# Fitting a nanobody to a DUF5753 protein

How do you cover a patch of small and greasy helical side chains when charges of both signs surround it? That is the problem at this site on the DUF5753 domain-containing protein from Kitasatospora purpeofusca. Every structure and every effect on binding here comes from computation, with no experiment behind it.

Target: MTRTTAQPSQPLAAMHHDFLALAEVTTDHRAFQPEIIWGELQTADYIRATYERLRRVMDVTDEDIDAAVITRLARGRLLGQDNRAYHVLLGEHAITTVVGGADVMRAQLRHLTDRLDTPGLRLGIIPFGAELEATVPGGFAIYNRVRVGIDSLVGPQTVTEMPLVKRFTAMFDLLTQSAAYGPDARALIEAAHDRL

Starting nanobody: QVQLQESGGGLVQAGGSLRLSCAASGRLSSTYFMAWFRQTPGKEREFVAAISLSNDRPLYADSVKGRLTISRGNAKNTVSLQMNVLKPDDTAVYYCAAFDVRSPSLLSYWGQGTQVTVSS

Modelled complex:
């Protein structure tokens, strides 16, 4: 069933619980993140910085932020385990946008290069100026080919109607055609790191 | 009601080692993480390390990876933080915390903190 209206904001703790549980049962994960680093690849300081900015528009407690750090790091620990397959596309904007200041961002970018060879992880960067085979209004994640998650200011949205899930899957596959992988992705990340 | 008690802080020269311990008085279910955070005056508190009580898998901040090791102690609901090759930048108050991140209400407990001072 596709959710067509935004849900009221849940406490951040409930959202963290839901995402950790979802990650634990996901063995096929595809994610497109045009403007931020994918959550499972975020460092603790990057995570904190993103949630500190969220305080400007939402009621976020220190405890919410502490829990978010732990739960996102716990999700990241799953990478490379149990033959899980992760295919992640980042826009180059995600690696050039500074979050938390230069030192935090520099450490985040080193973390990405350290994880490029993680078993089961395929990380692509869509460079500035790439000709896109598809355009989408924002980021999304696909779980086990049966569920799509979309984050927005009105709350998380879930899509489970299969024709729509297949649409997102087809869009993701088209976006992969514009992405740099391996040594080319590493070069983009290193260039972004050096410009900080 | 759970109370956390840190021990093992103190003064040490750069390059030295310290071992912090944290014991929980009371019951923590396996859904908890036990964690170490640190804070210097005038700065936000910083995540250091955590360990899941269900599977003992550790998590580390990138800034401490390879130098600090979190582990479960032999006693129930006890964790320790082995701190090696200490730097002056490691000077902080270190707090033990326990979080039930799987609980919708986000139940958490904090210790009073223990000072670690690393002299150059």
């Amino acid at each position: 069933m596709t959710r067509t209206t935004a849900q009221p904001s849940q406490p951040l703790a409930a959202m963290h619980h839901d995402f950790l549980a979802l990650a634990e049962v996901t063995t096929d994960h595809r994610a497109f993140q045009p403007e931020i680093i994918w959550g499972e690849l975020q460092t603790a300081d990057y995570i904190r910085a993103t949630y500190e900015r969220l305080r400007r528009v939402m009621d976020v407690t220190d405890e919410d932020i502490d829990a978010a750090v732990i739960t996102r790091l716990a999700r990241g620990r799953l990478l490379g385990q149990d033959n899980r397959a992760y295919h992640v596309l980042l826009g180059e904007h995600a690696i050039t946008t500074v979050v938390g200041g230069a030192d935090v961002m520099r450490a985040q970018l080193r973390h990405l290069t350290d994880r490029l060879d993680t078993p089961g992880l395929r990380l692509g960067i869509i460079p500035f100026g790439a000709e896109l085979e598809a355009t989408v209004p924002g980021g999304f994640a696909i779980y086990n080919r049966v569920r799509v998650g979309i984050d927005s200011l009105v709350g998380p949205q879930t899509v489970t109607e299969m024709p729509l899930v297949k649409r997102f899957t087809a869009m993701f596959d088209l976006l992969t055609q514009s992405a740099a992988y391996g040594p080319d992705a590493r070069a983009l990340i290193e260039a972004a790191h050096d410009r900080l | 009601q759970v109370q956390l008690q840190e021990s093992g802080g103190g003064l040490v020269q750069a390059g030295g080692s310290l071992r912090l311990s944290c014991a929980a008085s009371g019951r923590l279910s396996s859904t908890y993480f036990m964690a170490w955070f640190r804070q210097t005056p005038g700065k936000e508190r910083e995540f250091v390390a955590a360990i899941s009580l269900s599977n003992d898998r550790p998590l580390y901040a990138d800034s401490v990876k390879g130098r600090l090791t979190i582990s479960r102690g032999n006693a129930k609901n006890t964790v320790s933080l082995q701190m090696n090759v200490l730097k002056p930048d490691d000077t902080a108050v270190y707090y033990c915390a326990a979080f039930d991140v799987r609980s919708p209400s986000l139940l958490s407990y904090w210790g009073q903190g223990t000072q670690v001072t690393v002299s150059s």

Numbering runs sequentially along each chain and follows no antibody scheme. At the start, binder Phe33, Phe37, Phe47, Leu59 and Phe99 lie along the target's helical stretch from Asp66 to Arg77, while CDR3 also reaches target Ala13, His17 and Glu24. Each candidate is made from the best design so far, the parent, and compared with it.

## CDR2 and the CDR3 loop

Carrying N55D+L107Q, the binder is predicted to bind better than the starting design. Neither old residue has a steady partner, but Asp55 forms a salt bridge with target Arg77, while Gln107 stays free. Binder Pro104 also gains a backbone hydrogen bond with target Ala14. The charge pair is a plausible reason, though it isn't tested alone. Both changes are kept.

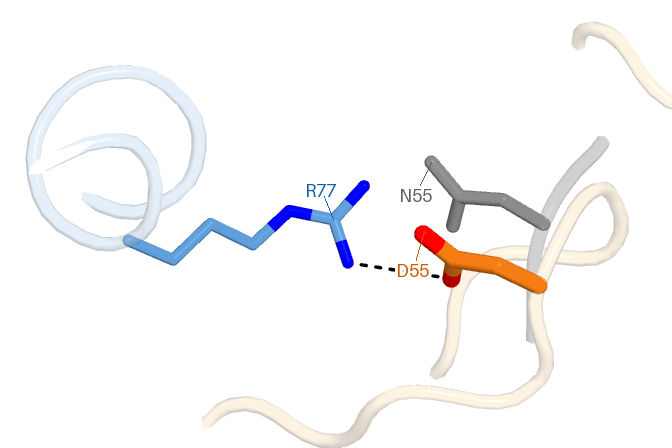
N55D beside target Arg77, with the old side chain gray, the new one orange and the target's residues blue. Here and below, any dashes link polar atoms that lie close in one sampled model; the description keeps to bonds found in a majority of the models.

Let's talk about D55F+R102Q. It badly hurts predicted binding, and no reliable pose emerges. Phenylalanine cannot replace the salt bridge to target Arg77. Binder Arg102, whose backbone bonds to target His17, also loses the charge that paired with target Glu24 at the start. Either loss could matter, and the parent stays.

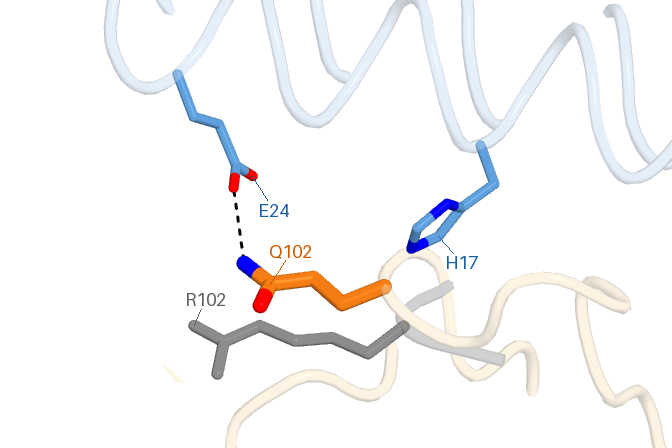
R102Q with target His17 and Glu24.

For L106S+S108E against this target, the prediction is strongly unfavorable. The parent's Leu106 nestles among target Ala13, His16, His17, Ala67 and Thr71, while Ser108 has no steady partner. The candidate can't be placed with confidence, but serine probably underfills that hollow, and glutamate may be repelled by target Glu63.

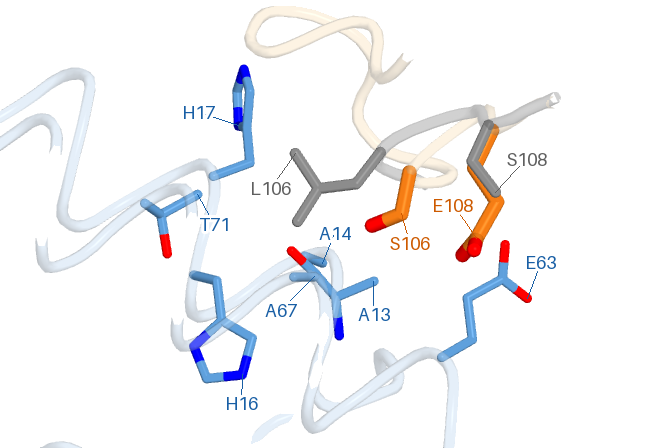
L106S+S108E laid onto the parent's pose, with target Ala13, His17, Glu63, Ala67 and Thr71.

L106A+S108Y seems to leave predicted affinity about intact. Ala106 gives up the leucine's contacts, but Tyr108 now lies against target Glu63 and Ala67 and hydrogen-bonds to the Glu63 backbone. The ring may repay what the smaller residue loses. Neither change is kept.

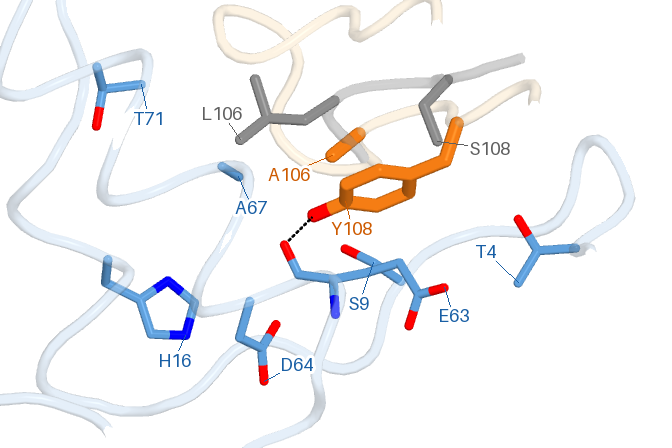
L106A+S108Y with target His16, Glu63, Ala67 and Thr71.

## The helical face around target Ile70

The computed outcome of F33D+D55Y is a large loss, with no trustworthy pose. In the parent, Phe33 covers target Ile70, Ala74 and Arg77. Aspartate would put a charge on a largely nonpolar patch just as Tyr55 removes the salt bridge to Arg77, so both changes are suspects.

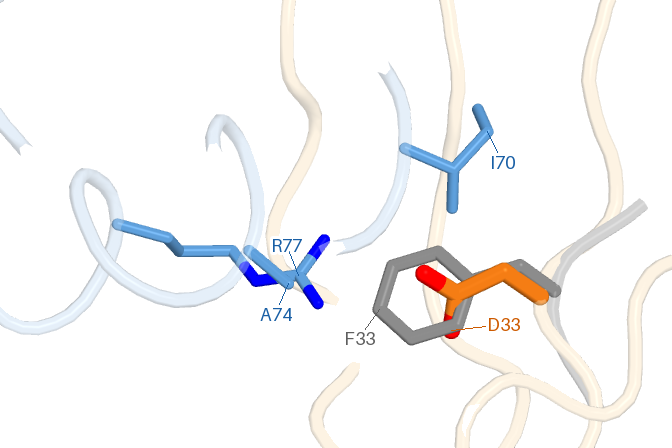
F33D with target Ile70, Ala74 and Arg77.

The binder with D55I+F99W is a far weaker predicted hit than the parent. The pose shifts, and Ile55 meets target Glu24 in place of Arg77. Where Phe99 touched target Asp66 and Ile70, Trp99 touches Ala67 and Ile70 and hydrogen-bonds to Thr71. These new contacts apparently can't repay the lost charge pair and the disturbed fit.

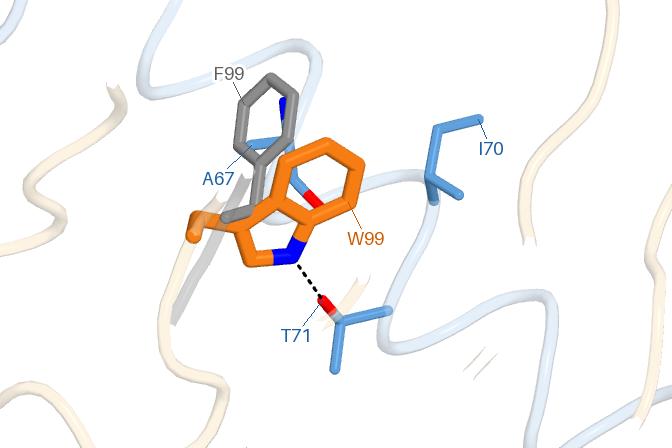
F99W with target Ala67, Ile70 and Thr71, the old binder laid onto the new pose.

Carrying F33I+L106Y, the binder is expected to bind far worse than the parent. The pose moves here too. Ile33 retains only target Ile70, Tyr106 retains only target Ala13, and the backbone bond to target Ala14 disappears. Tyrosine may be too bulky and rigid for the leucine's hollow.

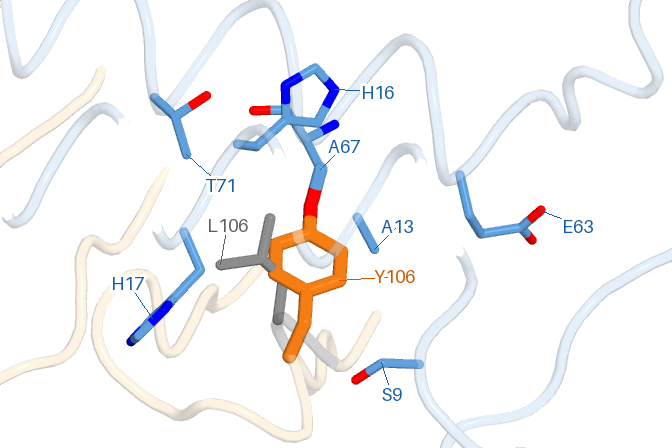
L106Y with target Ala13, His16, His17, Ala67 and Thr71.

## From the target's N-terminal region to its Arg77

Now consider L106M+Y109H. It helps modelled binding. Met106 keeps most of the leucine's neighbors, trading target His16 for Pro8, and His109 hydrogen-bonds to target Thr5 where tyrosine had no lasting contact. A flexible hydrophobic chain and a polar ring seem to extend the grip onto the target's N-terminal loop. This becomes the parent.

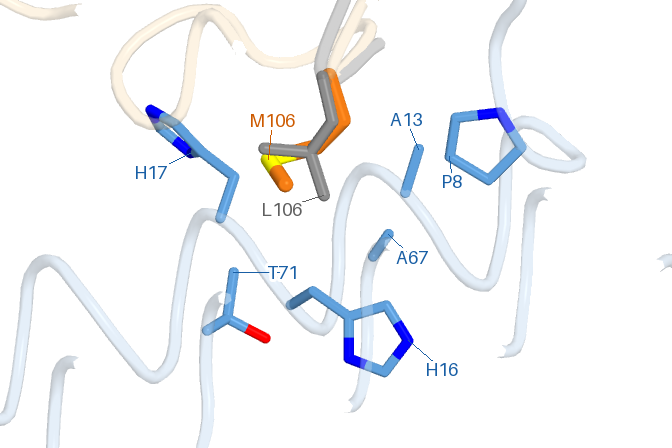
L106M with target Pro8, Ala13, His16, His17, Ala67 and Thr71.

For D55E+P104L, the prediction is unfavorable. Glu55 keeps the charge yet loses the salt bridge to target Arg77, suggesting that side-chain length matters too. Leu104 rests against target His17 just as proline did, so its bulk brings no new partner.

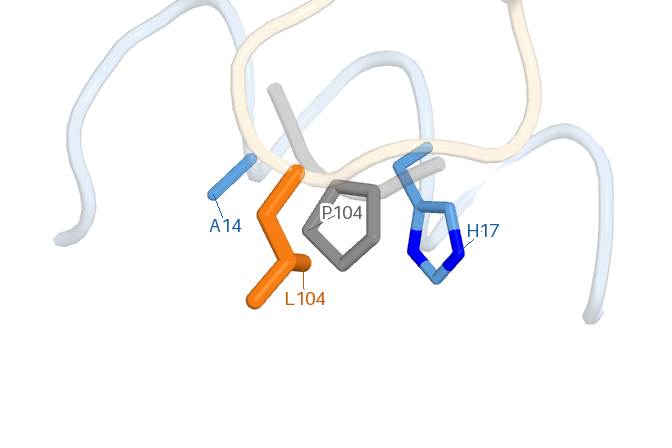
P104L with target Ala14 and His17.

F33I+S52L seems to enhance predicted affinity. Ile33 again holds only target Ile70, giving up Ala74 and Arg77, but Leu52 now leans on Arg77, which serine only grazed. Arginine's hydrocarbon stem is a reasonable partner for leucine, and the smaller residue at binder position 33 may make room. F33I fared badly alongside L106Y, so its company evidently matters. Both changes carry forward.

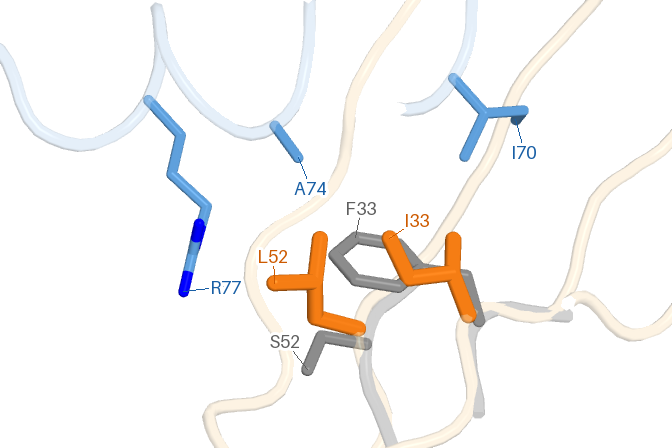
F33I+S52L with target Ile70, Ala74 and Arg77.

The modelled outcome of I33F+P104L is a large loss. Restored Phe33 regains target Ala74, but binder Leu52 comes away from target Arg77, as if the two side chains compete for space. Leu104 again merely inherits proline's contact with target His17, and may share the blame.

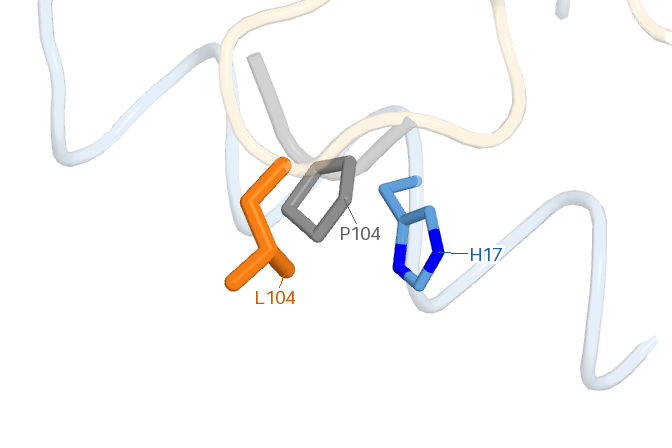
P104L with target His17.

## CDR3 along the target's N-terminal loop

The binder with D55G+S105G is a weaker predicted hit than the parent. Gly105, like serine, only brushes target Gln7, Pro8, Gln10 and Ala13, while Gly55 forfeits the salt bridge to target Arg77. That loss is the likelier cause, although glycines could also loosen both loops.

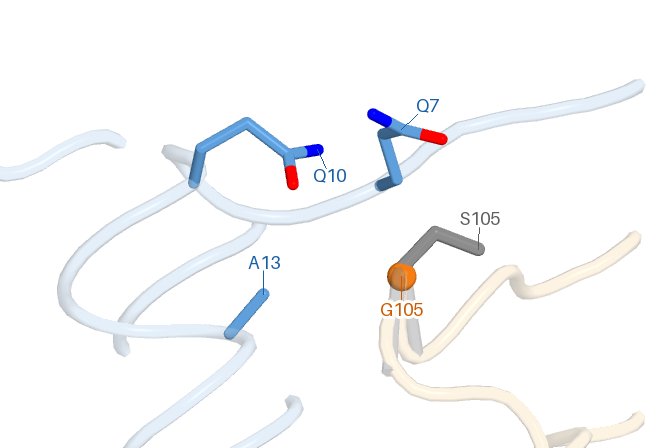
S105G with target Gln7, Gln10 and Ala13.

Carrying S105H+S108Q, the binder is predicted to bind much like the parent. His105 turns a glancing contact into a hydrogen bond with target Gln10. Gln108 keeps the backbone pairing with target Ala6, but swaps serine's side-chain bond to that residue for one to the backbone of target Glu63. Gains and losses may cancel, and the parent stays.

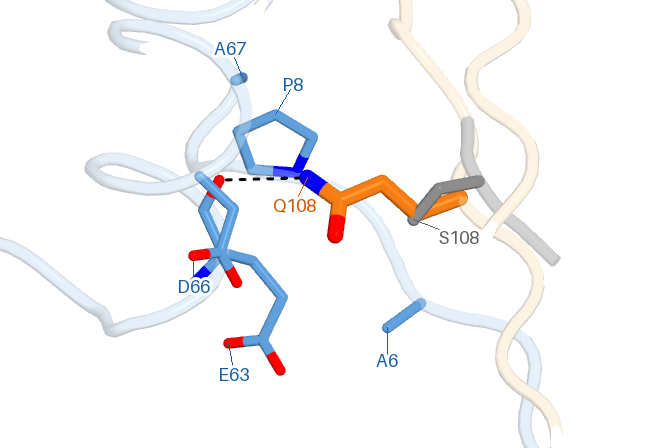
S108Q with target Ala6, Pro8 and Glu63.

Let's talk about D55L+Q107E. It hurts computed binding. Glu107 sits against target Thr5, as glutamine does in this parent, but Leu55 finds nothing to replace the salt bridge. Binder Arg57 also ends up near target Arg77, so repulsion may add to the cost.

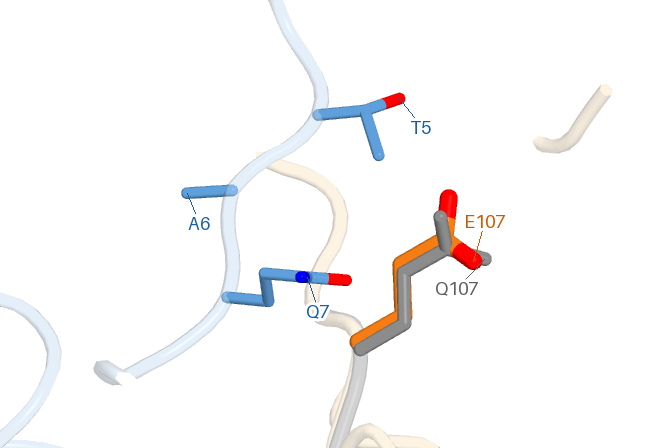
Q107E with target Thr5, Ala6 and Gln7.

For T31N+R57N+P104T+S105A, the prediction is favorable. Thr104 keeps proline's contact with target His17, lies against Ala14, and uses its backbone to hydrogen-bond with Gln10 and Ala14. Unlike proline, threonine has a backbone NH to offer, but so does leucine, so its small polar side chain may matter too.

Asn57 settles against target Arg77, giving up arginine's bond to that residue's backbone and its contact with target Gln81, but removing a like charge. Binder position 31 remains without a steady partner, and Ala105 skims the target as serine did. No single change can claim the gain, and all four are kept.

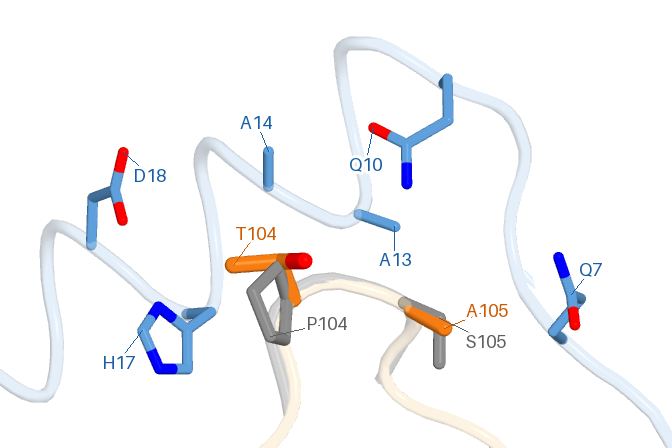
P104T+S105A with target Gln7, Gln10, Ala13, Ala14 and His17.

S108K+H109Y seems to diminish predicted affinity sharply. Lys108 abandons serine's hydrogen bonds with target Ala6 for contacts with Glu63 and a salt bridge to Asp64. Tyr109 loses the bond to target Thr5, and binder Met106 lets go of target Pro8. A new salt bridge apparently can't make up for releasing the N-terminal loop.

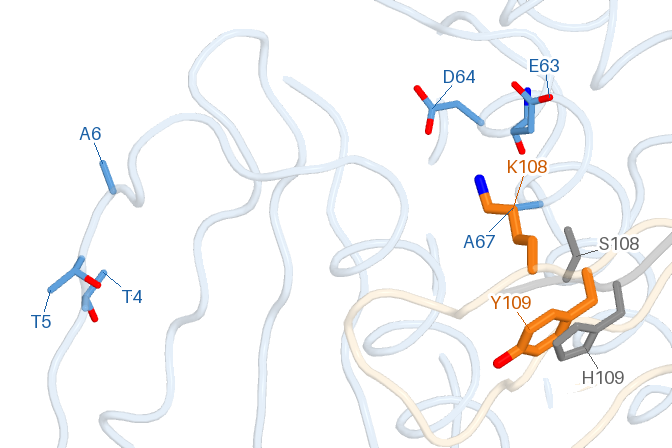
S108K+H109Y with target Thr5, Ala6, Glu63 and Asp64.

The predicted outcome of T104A+S108A is a loss. Ala104 keeps only the backbone bond with target Ala14, and Ala108 no longer holds target Ala6. Binder Met106 and His109 also lose target Pro8 and Thr5, respectively, suggesting that the contacts along this loop support one another.

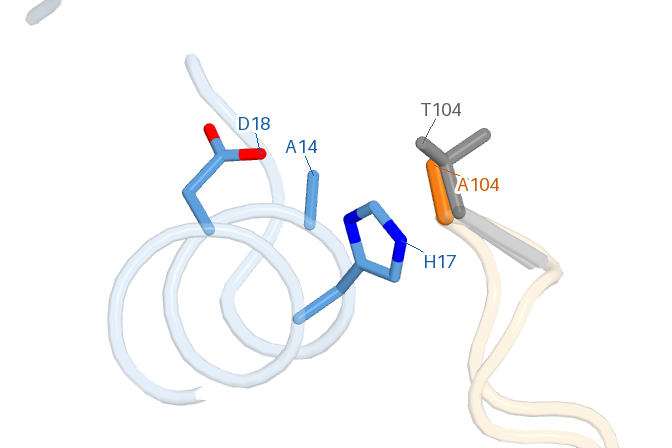
T104A with target Ala14, His17 and Asp18.

## The whole interface

The best design overall carries T31N+F33I+S52L+N55D+R57N+P104T+S105A+L106M+L107Q+Y109H. It is predicted to bind far better than the start, and its interface is modelled with confidence.

Final nanobody: QVQLQESGGGLVQAGGSLRLSCAASGRLSSNYIMAWFRQTPGKEREFVAAILLSDDNPLYADSVKGRLTISRGNAKNTVSLQMNVLKPDDTAVYYCAAFDVRSTAMQSHWGQGTQVTVSS

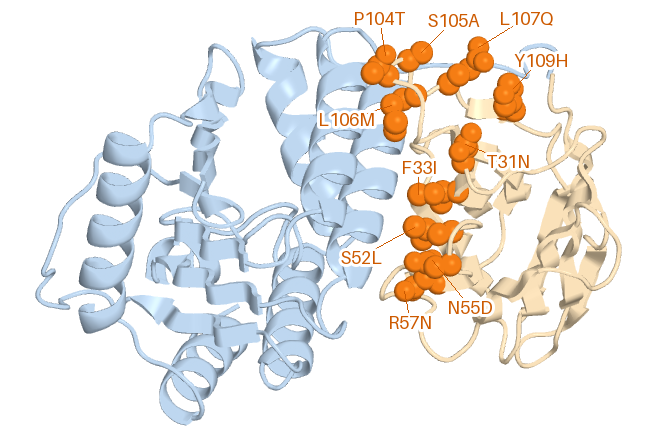
The final complex, with the target pale blue, the binder pale orange and side chains that differ from the start as orange spheres.

The predictions favor a hydrophobic center, with binder Ile33, Phe37, Phe47, Leu59 and Phe99 over the helix bearing target Ile70 and Leu73. Around it, binder Glu44, Arg45, Asp55 and Arg102 pair with target Arg48, Asp66, Arg77 and Glu24, respectively. The framework residues are never varied, so their roles rest on contacts alone.

Near target Arg77, the favored arrangement is a short acid at binder position 55, with Leu52 beside a compact Ile33. Every candidate that replaces Asp55 fares worse, even with glutamate, although each carries another change.

In CDR3, the predictions favor a small polar Thr104, a flexible hydrophobic Met106, and hydrogen bonds from Ser108 and His109 to the target's N-terminal loop. Tyrosine and glutamine at 108 are tolerated in the pairs tried.

With the caution that changes always come in groups, the predictions argue against aspartate at binder position 33, Phe33 together with Leu52, tryptophan at 99, glutamine at 102, leucine at 104, serine or tyrosine at 106, and alanine or a charge at 108.